A binder for this site on the non-heme iron oxygenase ferredoxin subunit from Erythrobacteraceae faced a chemically mixed surface: an aromatic ring and a proline to cover, set among acidic side chains and polar loop backbone that are costly to bury without partners.

Target sequence: MVSNLVELGEASQIPKGEMKAFSIDGLGEIAVYHVDDEWFATDDVCSHAIASLTEGWLEGFTVICPAHSGEFDIRSGKALCFPATEPINTYQVWVEGGKLLVNTTPNKNDDTHASSPQCQ

Starting minibinder, 83 residues: SDPAMEEARELVERAFNIRWAAVDPRDSAAYIRAEFEMWLKKLMRFLKNKIGPGNERRRRMIEELAREARRRFEALLEELLRQ

This is the structural model for those sequences.
């Protein structure tokens, strides 16, 4: 039995183009994003600074951390530009019967660092 | 009575409070100001793209938010450097 599946509630709580943080026992904070009728999940804590990504803003598939404007691709968790250099975890998330479900086992990370160009 | 502008104002307030709670005292005022202008440019670009298309009044209000944030930042920077 897969022990890492967690139900996050109704998918309707996150309209298209929006994001929301969830506190998950044993894991911490996860951010869930609803973009272009697709669903994505990452750690909610910015890897560069201790700040909530869902308190920042979302431009397409890029989430911008409010603390130092670090940018991450929500699909891969990659840090896209300085000052963010360390990736964040991503998680499998989907909708089943109108409910959000997440696998709390992080996706395998296949890239280590974003490029060094300034975010602009 | 424009809910999108109310949300924009709330975002600017929240983002400002998170980003500018502290500065590195080893950084020069010029460096800190440059960081602020980059931060503000990103945030204003986001707002103009999200709620500004086809709406000149909103774009003017977003520029007003930028001016308010800049005034607040300069007051904050002056206070922090006085230490």
């Amino acid at each position: 039995m897969v022990s890492n599946l967690v139900e996050l509630g109704e998918a309707s709580q996150i309209p298209k183009g929006e994001m929301k943080a969830f506190s998950i026992d044993g894991l911490g904070e996860i951010a869930v994003y609803h973009v272009d009728d697709e669903w994505f999940a990452t750690d909610d804590v910015c890897s560069h600074a201790i700040a909530s990504l869902t308190e920042g803003w979302l431009e397409g598939f890029t989430v911008i951390c409010p603390a130092h404007s670090g940018e991450f691709d929500i699909r891969s968790g990659k840090a896209l530009c300085f000052p963010a250099t360390e990736p964040i975890n991503t998680y499998q998330v989907w909708v089943e019967g109108g409910k959000l479900l997440v696998n709390t086992t992080p996706n395998k990370n296949d890239d280590t660092h974003a490029s060094s160009p300034q975010c602009q | 009575s424009d809910p999108a502008m109310e949300e924009a104002r709330e975002l600017v307030e929240r983002a400002f409070n998170i980003r500018w709670a502290a500065v590195d005292p080893r950084d020069s005022a010029a460096y800190i100001r440059a960081e602020f202008e980059m931060w503000l440019k990103k945030l204003m670009r986001f707002l103009k793209n999200k709620i500004g298309p086809g709406n000149e009044r909103r774009r003017r209000m977003i520029e007003e938010l930028a001016r308010e944030a800049r005034r607040r930042f300069e007051a904050l920077l002056e206070e922090l450097l006085r230490q």

All structures and binding effects here were model predictions, and experiments might show otherwise. Initially, R14, I18 and R19 on the binder's first helix met target E55 and the P66–H68 loop, while K42, L43 and F46 on its second helix met target W57, E59, S69 and E71. Each design was made from, and compared with, the best so far, called the reference.

## Design 1: R45K/F46I

In this model, R45K/F46I appeared to leave the binder worse at binding the target. Binder F46 had rested against target W57 and E59, while R45 had only grazed E59. The variant could not be placed reliably, and neither replacement could be blamed alone.

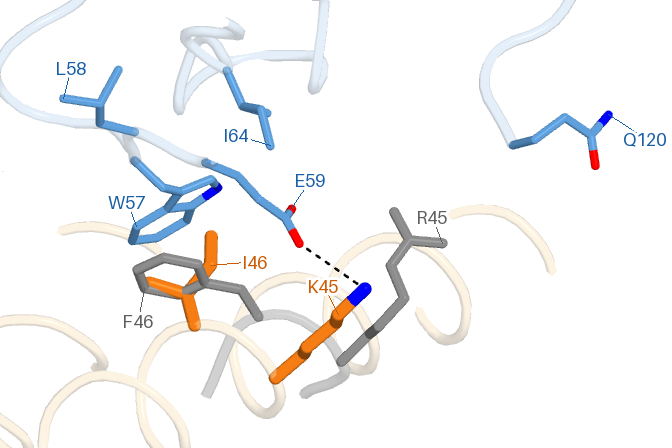
R45K/F46I, with old side chains in gray, new ones in orange, and target residues including W57 and E59 in blue. Only one of the repeated predictions is pictured each time, with dashes for its possible hydrogen bonds; the text counts only contacts that most of the models share.

## Design 2: A15V

Against the reference, A15V likely won on predicted binding by a wide margin. On the first helix, alanine had scarcely reached target W57 and P66, whereas valine packed against both, probably filling a nonpolar gap. Binder K42 also gained contact with W57, although R19 stopped packing against target A67 and E7 came near the like-charged target E18. This design became the reference.

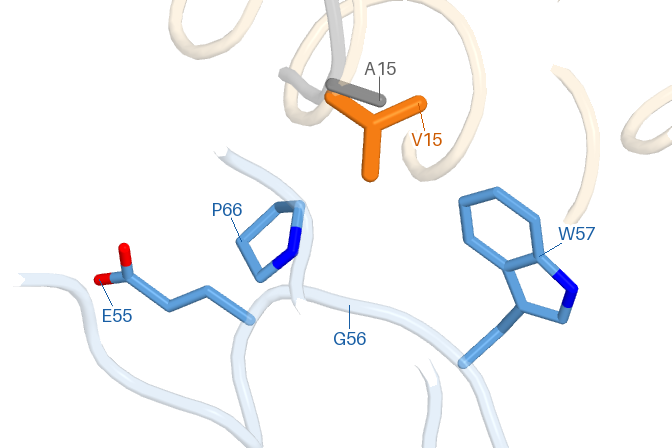
A15V with target E55, G56, W57 and P66.

## Design 3: F46L

F46L pushed computed binding sharply downward. Phenylalanine had lain against target W57 and E59, and with leucine no dependable pose emerged. Hydrophobicity alone seemed a poor substitute for the broad, flat ring.

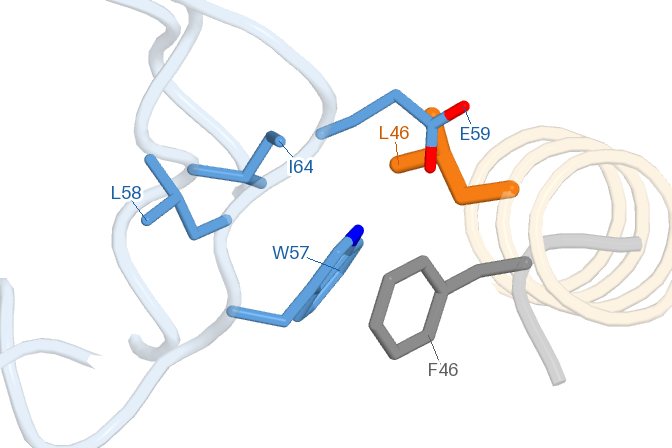
F46L with target W57, L58, E59 and I64.

## Design 4: R19M/K41Y

In this model, R19M/K41Y appeared to make binding far better. Binder R19 had hydrogen-bonded to the backbone of target A67 and leaned on H68; methionine only brushed P66 and A67. Binder K41 had lacked a steady partner, and tyrosine just reached target Q120.

Elsewhere, binder W39 gained a hydrogen bond to the backbone of target P66 and packing against S69, while K42 bonded to the S69 backbone and left W57. Binder E7 no longer sat close to target E18. The benefit may therefore have been indirect, and neither replacement could be credited alone. Both were carried forward in the new reference.

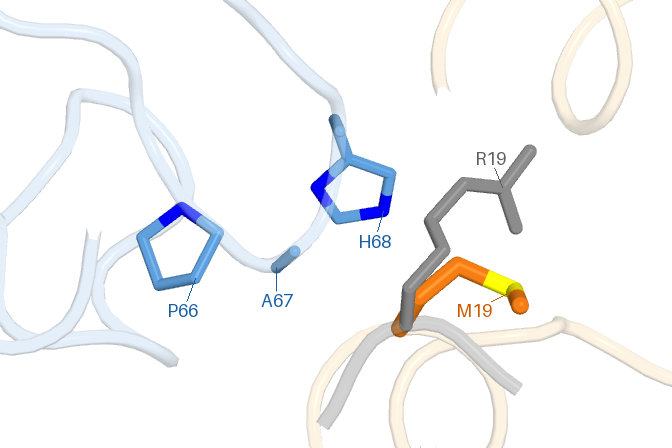
R19M with target P66, A67 and H68.

## Design 5: W39L/K42T

Against the reference, W39L/K42T likely lost heavily on predicted binding. These second-helix residues had hydrogen-bonded to the target backbone at P66 and S69, and K42 had formed a salt bridge with target E71. The variant's placement was uncertain, plausibly because leucine's side chain donates no hydrogen bond and threonine is short and uncharged.

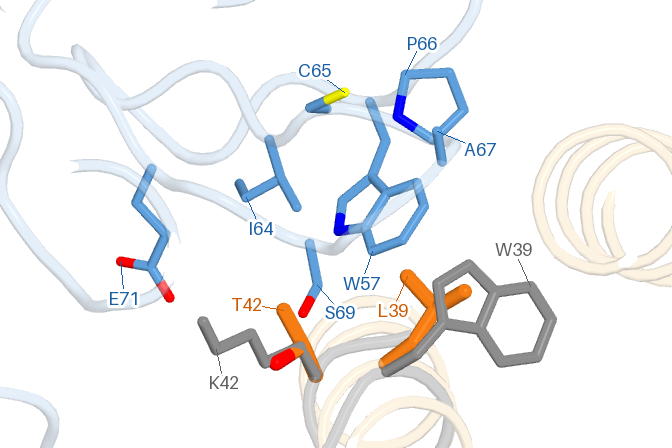
W39L/K42T laid onto the reference pose, with target P66, S69 and E71.

## Design 6: K42N

K42N drove computed binding steeply downward. Asparagine still touched target S69 but lost the hydrogen bond to its backbone and all contact with E71, suggesting that lysine's reach or charge mattered. Binder W39 also lost its packing against S69, and F46 a backbone hydrogen bond to target E59.

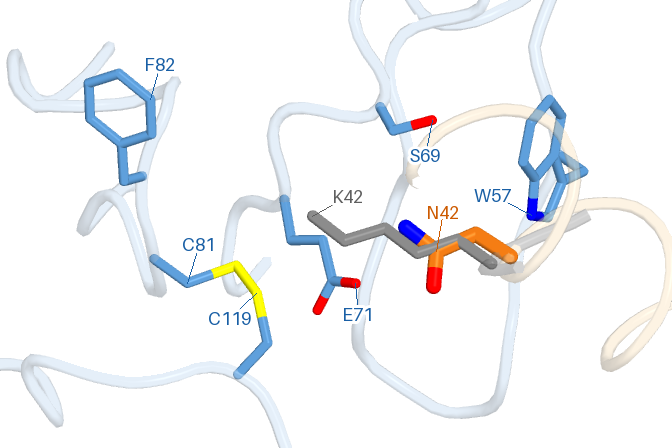
K42N with target W57, S69, E71 and F82.

## Design 7: K42M

In this model, K42M appeared to leave the binder far worse at binding. Methionine preserved packing against target S69 and E71, but neither the hydrogen bond nor the salt bridge, and binder W39 and F46 suffered the same losses as with asparagine. Length without a charged, hydrogen-bonding tip was apparently insufficient.

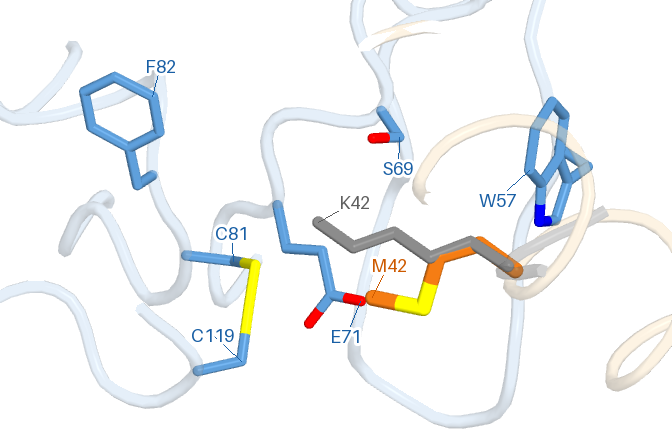
K42M with target W57, S69, E71 and F82.

## Design 8: F46I

Against the reference, F46I likely lost by a wide margin on predicted binding. Binder F46 had covered target W57 and E59, and the variant found no convincing pose. As with leucine, an aliphatic side chain seemed unable to replace the ring.

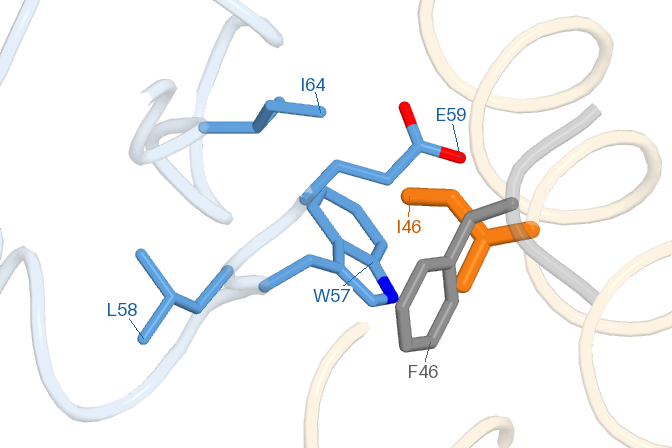
F46I with target W57, L58, E59 and I64.

## Design 9: M19Y/K42R

M19Y/K42R pushed computed binding downward. Tyrosine, like methionine, only skimmed target P66 and A67. Arginine kept the salt bridge to target E71 and the bond to the S69 backbone, and added hydrogen bonds to the S69 side chain and F82 backbone, though it no longer packed against E71. These contacts did not clearly explain the decline.

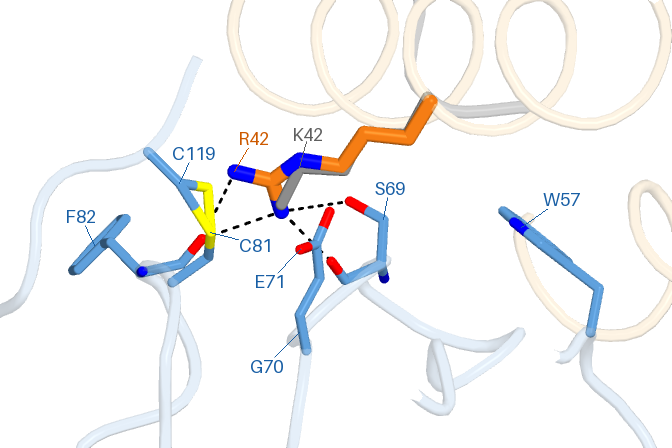
K42R with target S69, E71 and F82.

## Design 10: R14F/L43I

In this model, R14F/L43I appeared to weaken binding. Binder position 14 traded a hydrogen bond to the backbone of target E55 for packing against that residue, while position 43 stayed against target W57. Either the lost bond or isoleucine's different branching could have been responsible.

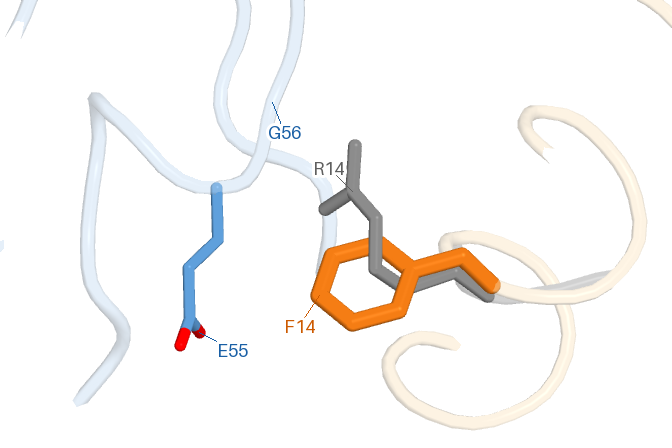
R14F with target E55 and G56.

## Design 11: L11M

Against the reference, L11M likely tied on predicted binding. On the first helix, leucine had made only glancing contact with target G56, whereas methionine lay against W57. The added contact brought no evident benefit, and leucine was retained.

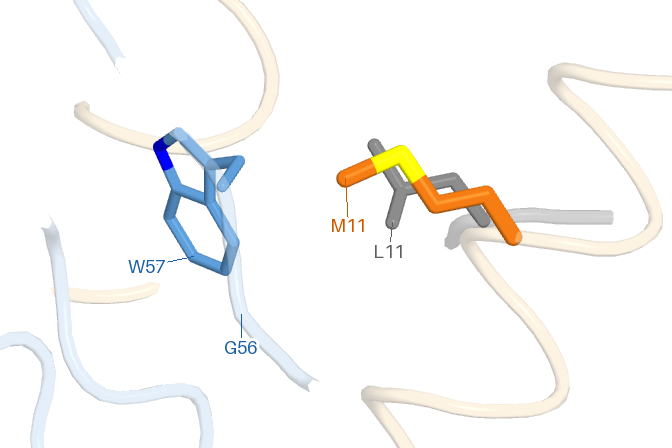
L11M with target G56 and W57.

## Design 12: M38L/F46K

M38L/F46K sent computed binding sharply downward. Binder position 38 remained marginal, grazing target S69 and now F82. Lysine at 46 kept the contacts with target W57 and E59 and added a hydrogen bond to the L58 backbone. The contacts thus offered no explanation, although removal of the ring fitted the earlier losses at 46.

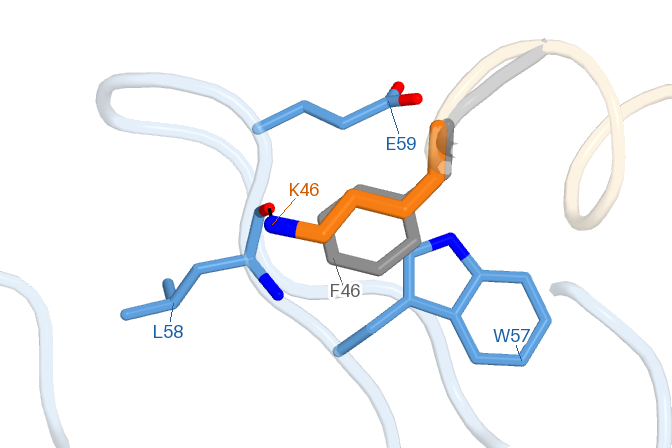
F46K with target W57, L58 and E59.

## Design 13: M38I

In this model, M38I appeared to leave binding no better or worse, and it was not kept. Both side chains hardly reached target S69, suggesting that this second-helix position contributed little.

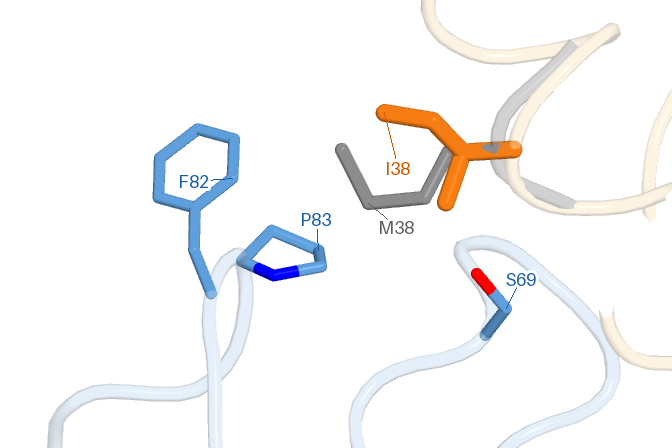
M38I with target S69, F82 and P83.

## Design 14: E7W

Against the reference, E7W likely came out level on predicted binding. Neither glutamate nor tryptophan engaged the target steadily from this first-helix position, which probably explained the indifference. The reference was unchanged.

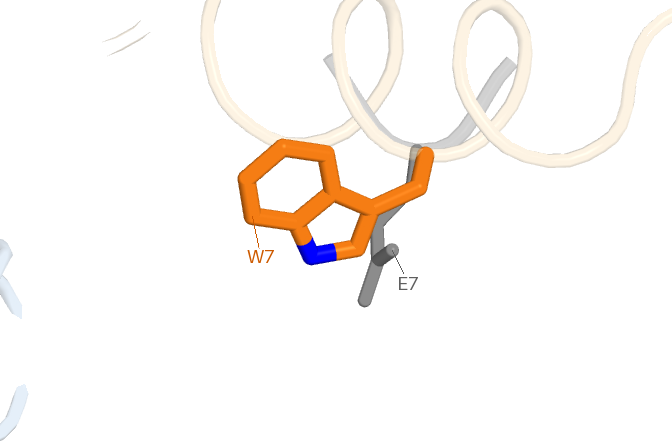
E7W, with no target residue close enough to be drawn.

## Design 15: Y31N/R45I

Y31N/R45I moved computed binding downward. On the second helix, Y31 had lightly touched target F82, and R45 had formed salt bridges with target E59 and E71. Neither new residue held a steady contact, and binder F46 lost its backbone hydrogen bond to E59. Lost charge pairing was the likelier cause, though it was not tested alone.

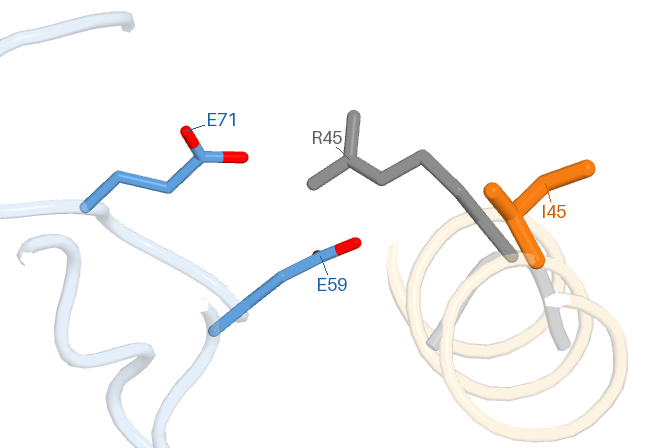
R45I with target E59 and E71.

## Design 16: F46Y/K48L

In this model, F46Y/K48L appeared to leave binding about the same. Tyrosine reproduced the packing against target W57 and E59 and the backbone hydrogen bond to E59, consistent with a preference for an aromatic ring. Binder position 48 had no steady target contact before or after. Neither replacement was adopted.

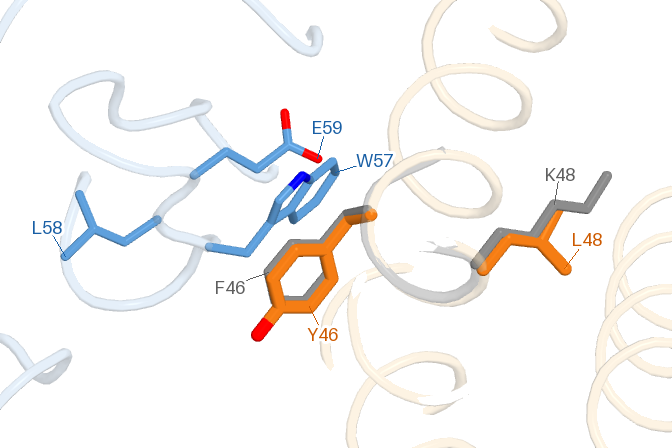
F46Y/K48L with target W57, L58 and E59.

## What the predictions favored

The best design overall was design 4, carrying A15V/R19M/K41Y. It was predicted to bind far better than the start, with a confidently modelled interface.

Final sequence: SDPAMEEARELVERVFNIMWAAVDPRDSAAYIRAEFEMWLYKLMRFLKNKIGPGNERRRRMIEELAREARRRFEALLEELLRQ

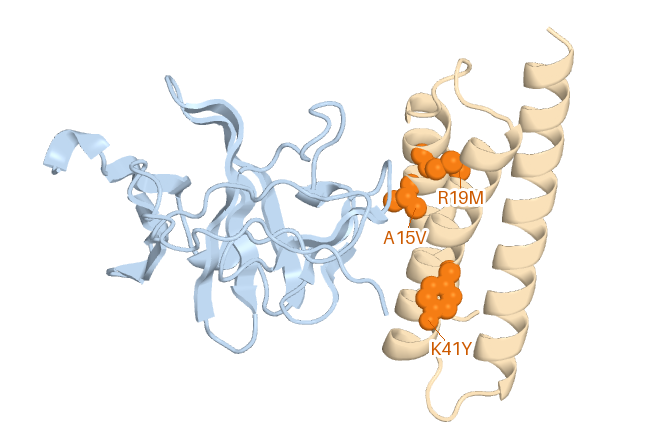
The final complex, with the target in pale blue, the binder in pale orange and the A15V/R19M/K41Y side chains as orange spheres.

The predictions favored nonpolar cover for target W57, P66 and A67, supplied by binder V15, I18, A22, L43 and F46. Valine in place of alanine at 15 was the only gain traced to a single replacement. Position 46 did best with an aromatic ring, phenylalanine or apparently tyrosine; every design with leucine, isoleucine or lysine there fared worse.

Around this core, the predictions favored hydrogen-bond donors facing the target's backbone and positive charges facing its glutamates. Binder R14, W39 and K42 bonded to the backbone of target E55, P66 and S69, respectively, while K42 paired with target E71 and R45 with both E59 and E71. The evidence was firmest for lysine at 42, since the other three were changed only alongside a second position. Binder M19 and Y41 helped as a pair despite little direct contact, whereas single replacements at 7, 11 and 38 offered nothing. The changes to avoid, on these predictions, were removing the ring at 46, neutralizing 42 and, less certainly, stripping the polar groups from 14, 39 or 45.